Mutating an antibody Fv against dihydrodipicolinate reductase

The target is a Roseibium sp. protein annotated as dihydrodipicolinate reductase, and the sequence used here may be a single domain of it.

Target sequence: MTRLAALLIPTLIAGSALAAETRLSGGEITALLPEITAKTYDTFQTFSEDGSTDYRASGRPSTGRWRVEDNRYCSTWNTGGTPIWTCYEVLRDGDTLIWVDPNGERTVNTIERK

Starting Fv: VH: EVQLVESGGGLVQPGGSLRLSCAASEFDISDYHMSWVRQAPGKGLEWVSVISALGRTYYADSVKGRFTISRDNSKNTLYLQMNSLRAEDTGVYYCARDKQGYFDYWGQGTLVTVSS VL: DIQMTQSPSSLSASVGDRVTITCQASQDVGLWLNWYQQKPGKAPKLLIFDITTLQTGVPSRFSASGSGTDFTFTISSLQPEDIATYYCHQSRNFRYTFGQGTRLEIK

Predicted structure:
């Protein structure tokens, strides 16, 4: 018996929501990110092949650096201090791209070709 | 253990051509940027060219229009075609794996000598 | 292009000394600043990337700091095997440049 979430996943049950999602390899991340813009309701992020990334939340810009490590997307932000890197598993389902942080928390983006 | 092995260096006259190869093992070059870096005798390092994972190419001004970076992913091999060679192109040519802005593995280099 | 100027061009120091090398960029290089060691007759070896991050297997006596245009590389206690030339490298915007190198000798 499937839960109330029928064929598609309710947001409550981790893991069961991932049937359609594919984890990207490091090579797939490297090839994809420079070609897309990642968006949420009020955020916008672009990625350059040289490892730069520009992020805008509610019109406020941030700049940072990204790289791939161990099949994960890693980023740090230019705060003027020692860089602190955070690494994410990357899941893809069509035009949906998901960052999964070390605590398992998910950030869902819609992607568009640049 | 990642390995990069350059070959194709040698003695060539000014105006001549030479093709360098860099065979990679234990990783797929299509997943990384790949760079050529050269070093004239007794001098410092000079970046020459990079090919990105997506196949885009970039060159130092000193070689633009004369050198062509390329790769063959099926052979896991990076190339540098050098045309219209000049005496100032003399040096050891290294290939390097480029992790989006830093070179974590280097080959041992191949010597190119441009001399009459 | 971004010019990288290292200082000093060469230096001699004794085993156990603290050694400091500086690198100045003509423009802001952001986080795109790395350091390499090249021993005589050998290929370069990555020591530090992204300004401060030690490459795996690099001894903790090596460190670096800086931001923007001004960067510092330090060996806290010089060892005999540290005889080498050291290079800073900026890698912003696919127009890479190296500093001219700093040759380090042991007295």

Residues are numbered sequentially along each chain, without an antibody numbering scheme. The site on the target spans an acidic loop at E49 and D50, strands carrying G51, S52, R65, R67 and E69, a loop with P83 and W85, and a helical edge around A31 and E35. At the start, the heavy chain meets target E35, E49 and E69, the light chain covers target D50 through S52, and both reach the two arginines.

All structures and outcomes described here are model predictions, and none comes from an experiment. Each trial makes one mutation in the parent, meaning the best design so far.

Trial 1. What happens when heavy G101F puts an aromatic ring on a CDR-H3 glycine?

Result: Predicted binding is much weaker. The glycine only grazes target R65, and the phenylalanine variant cannot be placed on the target with confidence. The loop may have no room for a side chain here, or may need a backbone shape that glycine adopts most easily. The glycine stays.

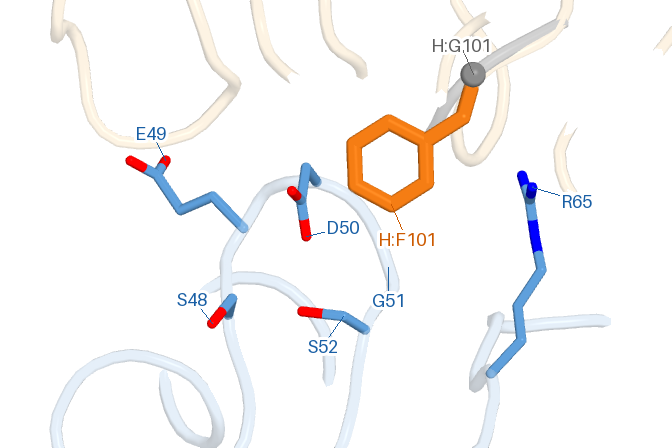
Heavy G101F, laid onto the parent's pose near target S48 through S52 and R65, with the old side chain gray, the new one orange and target residues blue. In every panel, a dashed line is a polar contact in that particular model; a bond that most other predictions lack is treated as absent in the text.

Trial 2. How does light W32F, a smaller aromatic residue in CDR-L1, compare with the parent?

Result: The mutation is predicted to be beneficial and is carried forward. Tryptophan lies against target G51, S52 and R65 and donates a hydrogen bond to the backbone of target D50. Phenylalanine gives up that bond but keeps the packing, which suggests that a compact ring suits this surface well enough to outweigh the loss.

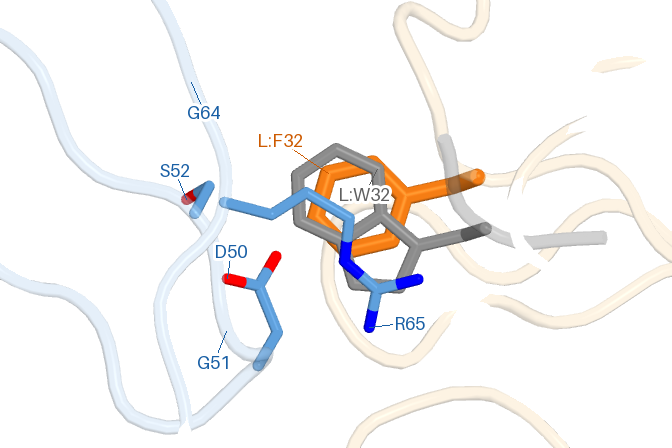
Light W32F beside target D50, G51, S52 and R65.

Trial 3. What does heavy Q100Y do by exchanging a CDR-H3 amide for a phenol?

Result: Predicted binding is weaker, so glutamine remains. In the parent it rests on target G51 and hydrogen bonds to the backbone of target E49, while its own backbone bonds to target R65. The variant has no reliable pose. A rigid ring may be unable to follow the path of the flexible glutamine.

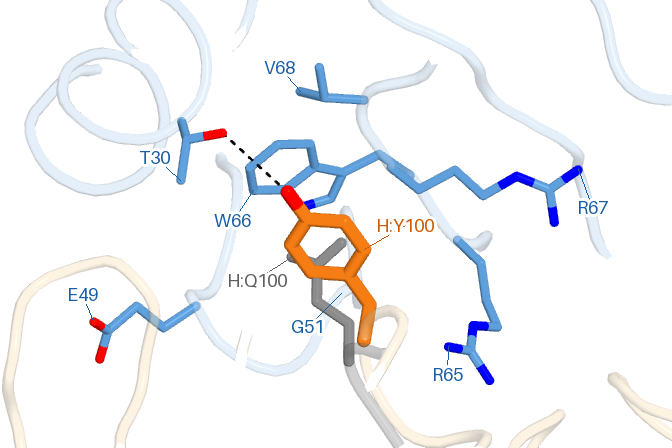
Heavy Q100Y with target E49, G51 and R65 through V68.

Trial 4. Light F32Y adds a hydroxyl to the new CDR-L1 ring. What follows?

Result: This is predicted to be strongly deleterious, and phenylalanine is retained. Its packing against target G51, S52 and R65 gives way to an uncertain pose. Possibly the hydroxyl at the ring's tip crowds a neighbour or is buried without a partner.

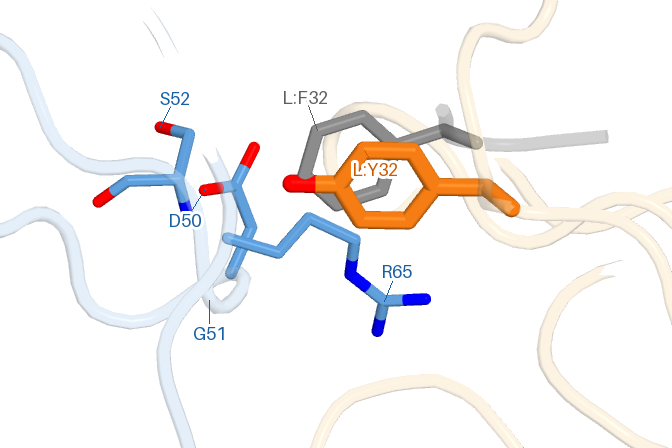
Light F32Y near target D50, G51, S52 and R65.

Trial 5. How does a small polar side chain fare in CDR-H3, with heavy G101S?

Result: Predicted binding is weaker, and the parent stands. Glycine's contact with target R65 is marginal, yet serine also leaves the complex without a dependable pose. The penalty is smaller than for phenylalanine, consistent with a tight space or a turn that favors glycine.

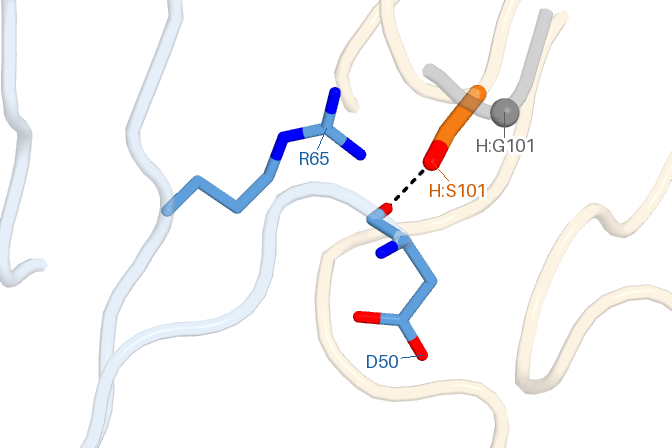
Heavy G101S alongside target D50 and R65.

Trial 6. What is the effect of light R92Y, which removes a positive charge from CDR-L3?

Result: Binding is predicted to be much weaker, so arginine stays. It only brushes target D50, and the tyrosine variant has no trustworthy pose, so direct contacts do not explain the size of the loss. Longer-range attraction to the target's acidic loop is one possibility.

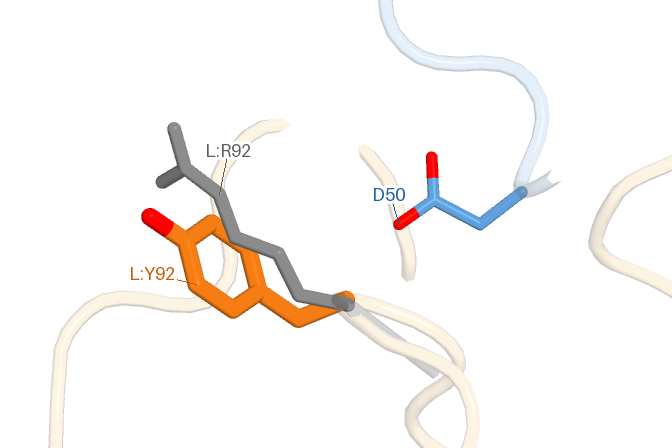
Light R92Y next to target D50.

Trial 7. Light D50S replaces a CDR-L2 carboxylate with a hydroxyl. Which way does the prediction move?

Result: Predicted binding is stronger, and this becomes the parent. Aspartate forms salt bridges with target R65 and R67, whereas serine hydrogen bonds to R65 and sits against target W85. Light L31 gains contact with target G64, and light F49 with W85, although heavy K99 now lies near the like charge of R67. Closer packing of the light chain seems to repay the lost salt bridges.

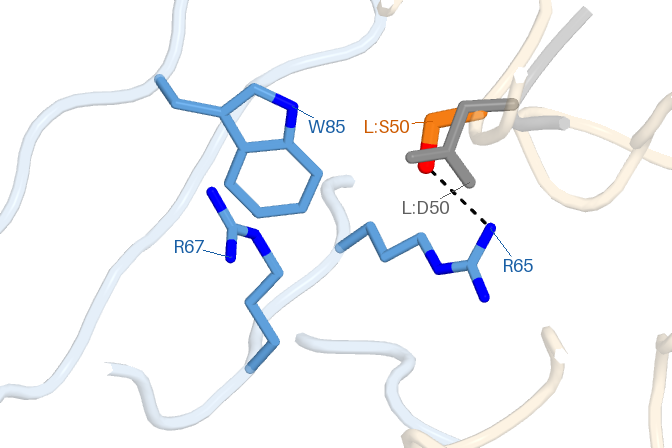
Light D50S among target R65, R67 and W85.

Trial 8. What does an extra methyl group at the same position do, in light S50T?

Result: It is predicted to be beneficial, and threonine is adopted. The hydrogen bond to target R65 and the contact with W85 both persist, and the side chain now reaches target P83. The methyl probably adds nonpolar contact with the proline ring while the hydroxyl keeps its role.

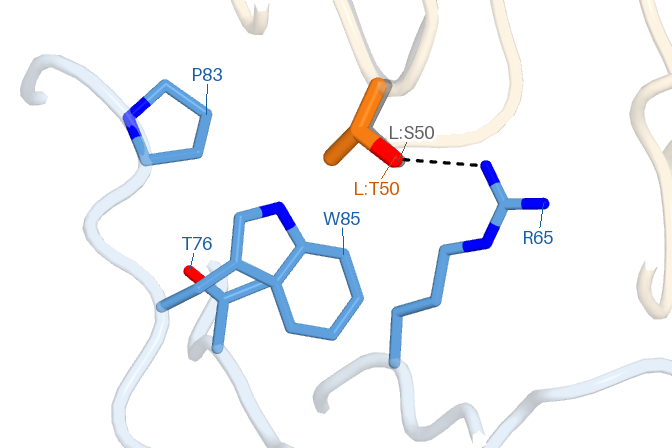
Light S50T with target R65, T76, P83 and W85.

Trial 9. Does it matter if light I51V shortens the next CDR-L2 residue by one carbon?

Result: Predicted binding is weaker, and isoleucine is kept. Neither residue makes a steady contact with the target, but with valine, light F49 loses its packing against target W85. The isoleucine may support the loop from behind and so position its neighbours.

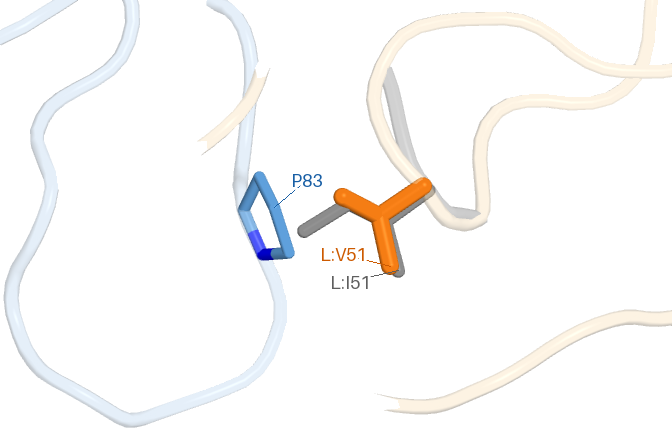
Light I51V, with target P83 drawn.

Trial 10. How does heavy Y102L, an aromatic to aliphatic change in CDR-H3, perform?

Result: The mutation is predicted to be deleterious and is dropped. Tyrosine lies against target R67, while leucine meets R65 instead. Heavy Q100 gains contacts with target R67 and V68, and light N34 bonds to R65, but light T53 loses its hydrogen bond to target W85. That bond and an uncharged ring beside R67 may be worth more than the gains.

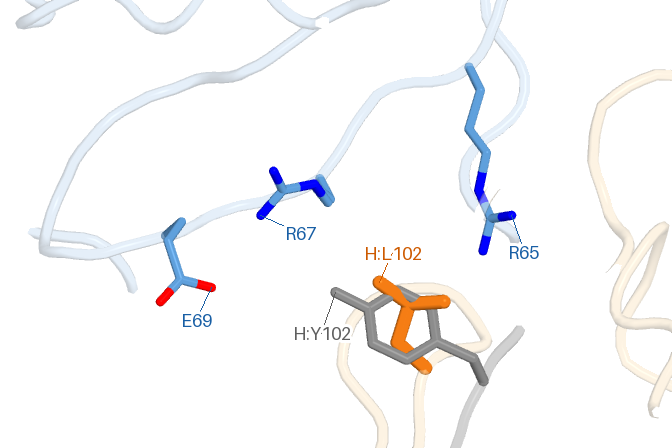
Heavy Y102L near target R65, R67 and E69.

Trial 11. Heavy Q100N keeps the CDR-H3 amide on a shorter side chain. What is the outcome?

Result: Predicted binding is much weaker, leaving the parent unchanged. Here glutamine rests against target G51 and W66, with its backbone bonded to R65. With asparagine the pose is uncertain. Taken with the tyrosine result, this suggests that the position needs both reach and a slender shape.

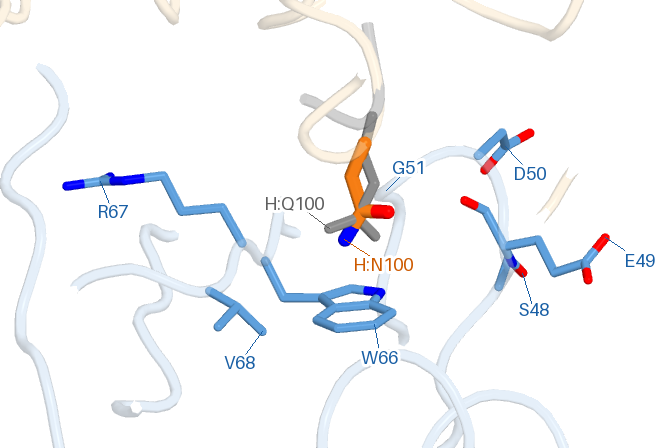
Heavy Q100N between target S48 through G51 and W66 through V68.

Trial 12. What happens when light F32L puts a branched hydrophobic side chain in CDR-L1?

Result: Leucine is predicted to be strongly deleterious and is not kept. No convincing pose replaces the one in which phenylalanine covers target G51, S52 and R65. Hydrophobicity alone appears insufficient, perhaps because a flat ring lies better over the backbone exposed at a glycine.

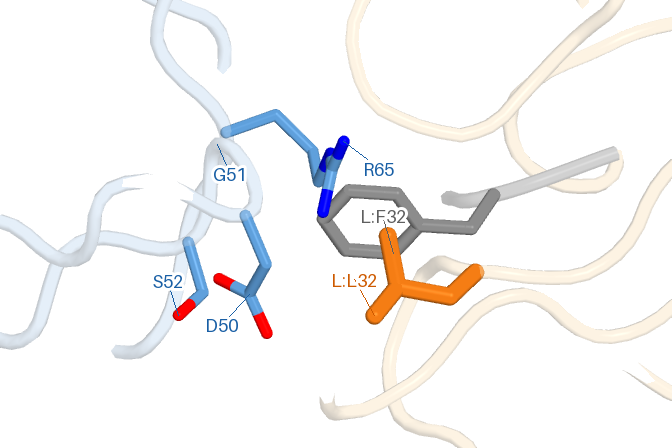
Light F32L beside target D50, G51, S52 and R65.

Trial 13. Light N34D introduces a charge at the end of CDR-L1 with little change in shape. How does it fare?

Result: Predicted binding is stronger, making this the new parent. Asparagine scarcely reaches target R65, but aspartate forms a salt bridge with it, and light T50 now packs against the same arginine. The backbone hydrogen bond from heavy Q100 to R65 is lost, apparently a smaller cost than the charge pair's benefit.

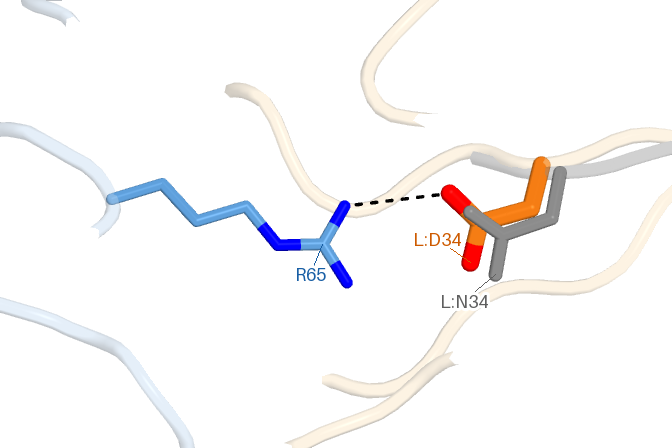
Light N34D and target R65.

Trial 14. What does heavy S52H do by placing an imidazole in CDR-H2?

Result: Binding is predicted to be weaker, so serine remains. Both residues hydrogen bond to target E49. Histidine also presses against it, and the heavy Q100 backbone bond to target R65 returns. These gains do not explain the outcome, though the ring may crowd a glutamate already engaged by heavy H33 and R56.

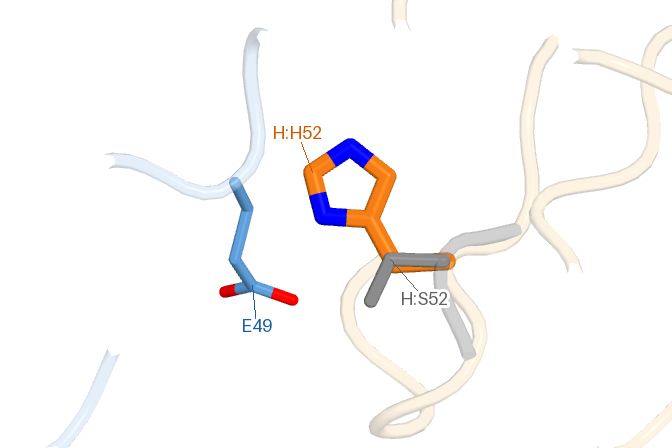
Heavy S52H next to target E49.

Trial 15. How does an acidic residue in CDR-H3, heavy Y102E, compare with the parent?

Result: It is predicted to be deleterious, and tyrosine stays. Glutamate replaces the ring's packing against target R67 with salt bridges to R65 and R67. Heavy Q100 shifts from target W66 toward E49, D50 and R65, heavy K99 loses its bond to the target V68 backbone, and heavy L54 leaves target E35. This rearrangement, along with the cost of stripping water from a carboxylate, may outweigh the new bridges.

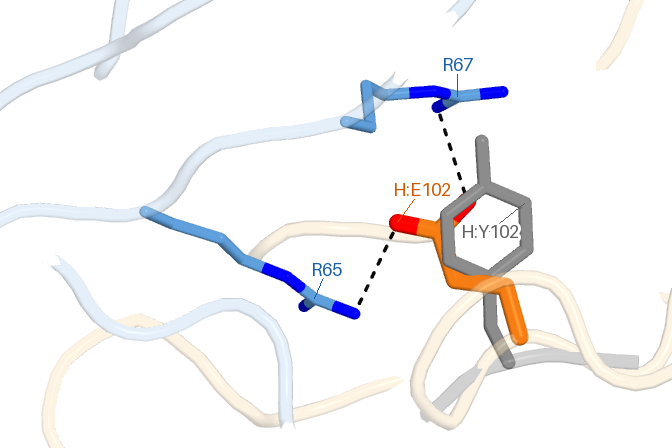
Heavy Y102E with target R65 and R67.

Trial 16. Light S91R puts a long, basic side chain in CDR-L3. What follows?

Result: Predicted binding is much weaker, and the mutation is discarded. Serine makes only glancing contact with target D50 and R65. Arginine forms a salt bridge with that aspartate and bonds to its backbone, but also brings positive charge close to R65, while heavy Q100 loses contact with target W66. Repulsion and crowding are plausible causes.

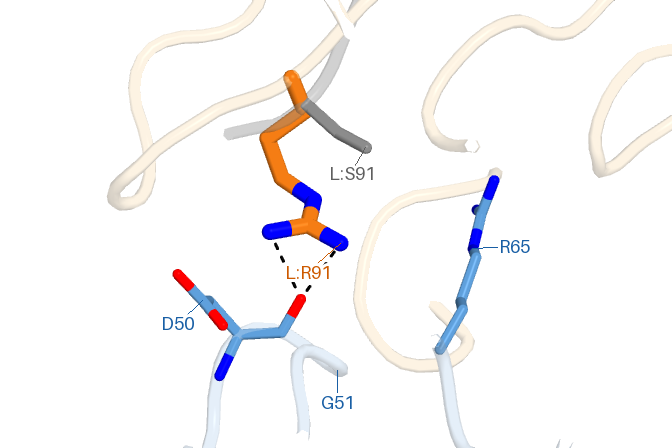
Light S91R near target D50, G51 and R65.

Trial 17. What is the effect of light F49Y, which adds a hydroxyl to a framework ring?

Result: The change is predicted to be deleterious, so the parent is retained. Phenylalanine touches both target R67 and W85, whereas tyrosine keeps only W85. Heavy Q100 gains hydrogen bonds to target E49 and R65, but these seem not to compensate for the lost packing against R67.

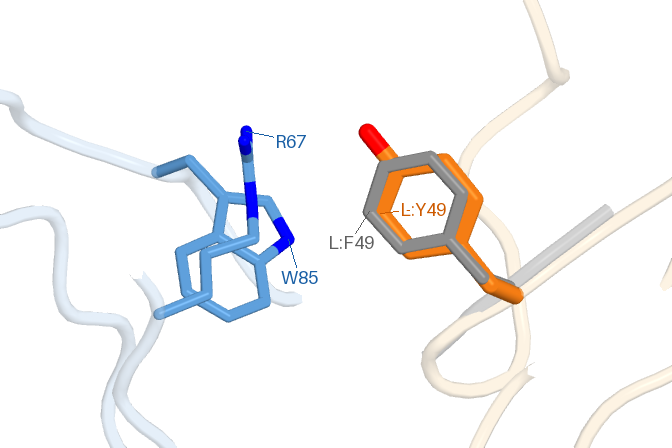
Light F49Y alongside target R67 and W85.

Trial 18. How does the same substitution behave in CDR-L3, as light F94Y?

Result: Predicted binding is weaker, and phenylalanine stays. Both rings lie against target E49 and D50, and tyrosine adds hydrogen bonds to their backbones. Heavy Q100 also gains bonds, but light N93 loses its backbone bond to target D50 and heavy L54 loses contact with target E35. Satisfying the hydroxyl may pull neighbouring contacts out of place.

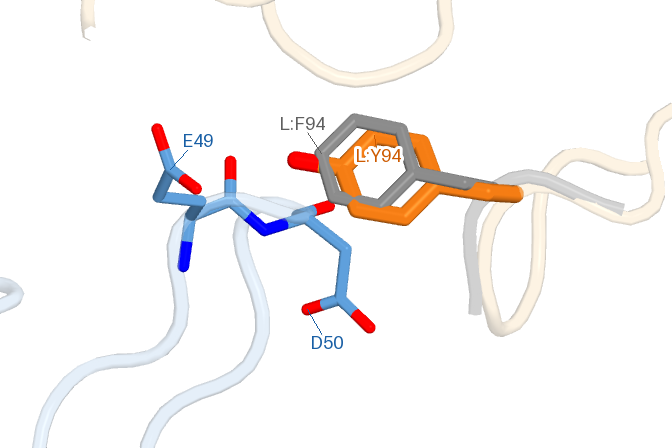
Light F94Y with target E49 and D50.

The best design overall comes from trial 13 and carries light W32F, N34D and D50T, with the heavy chain unchanged. Its predicted binding is much stronger than that of the starting Fv, and its interface is modelled with confidence.

Final Fv: VH: EVQLVESGGGLVQPGGSLRLSCAASEFDISDYHMSWVRQAPGKGLEWVSVISALGRTYYADSVKGRFTISRDNSKNTLYLQMNSLRAEDTGVYYCARDKQGYFDYWGQGTLVTVSS VL: DIQMTQSPSSLSASVGDRVTITCQASQDVGLFLDWYQQKPGKAPKLLIFTITTLQTGVPSRFSASGSGTDFTFTISSLQPEDIATYYCHQSRNFRYTFGQGTRLEIK

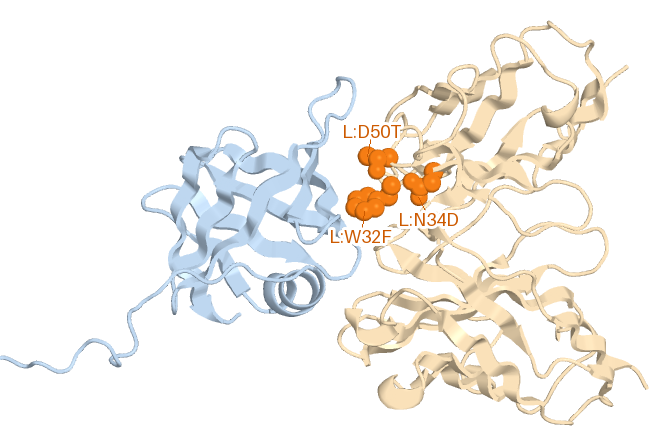
The final complex, with the target pale blue, the binder pale orange and the side chains that differ from the start as orange spheres.

The predictions favor a binder that surrounds target R65 with a plain phenyl ring at light 32, a carboxylate at light 34 and a small, neutral hydroxyl residue at light 50, where threonine also reaches target P83 and W85. Light L31 and T53 extend this surface. Beside target R67, they favor the aromatic rings of light F49 and heavy Y102. The target's acidic loop is held by heavy H33, S52 and R56 and light N93 and F94, while heavy K99 pairs with target E69.

They also favor keeping glutamine at heavy 100, along with heavy G101, light I51 and light R92, three residues with little or no direct contact. The changes to avoid are hydroxyls on the rings at light 32, 49 and 94, added bulk at heavy 52 or 101, and arginine at light 91. At this site, an added hydrogen bond or salt bridge is not expected to help if it disturbs the surrounding packing.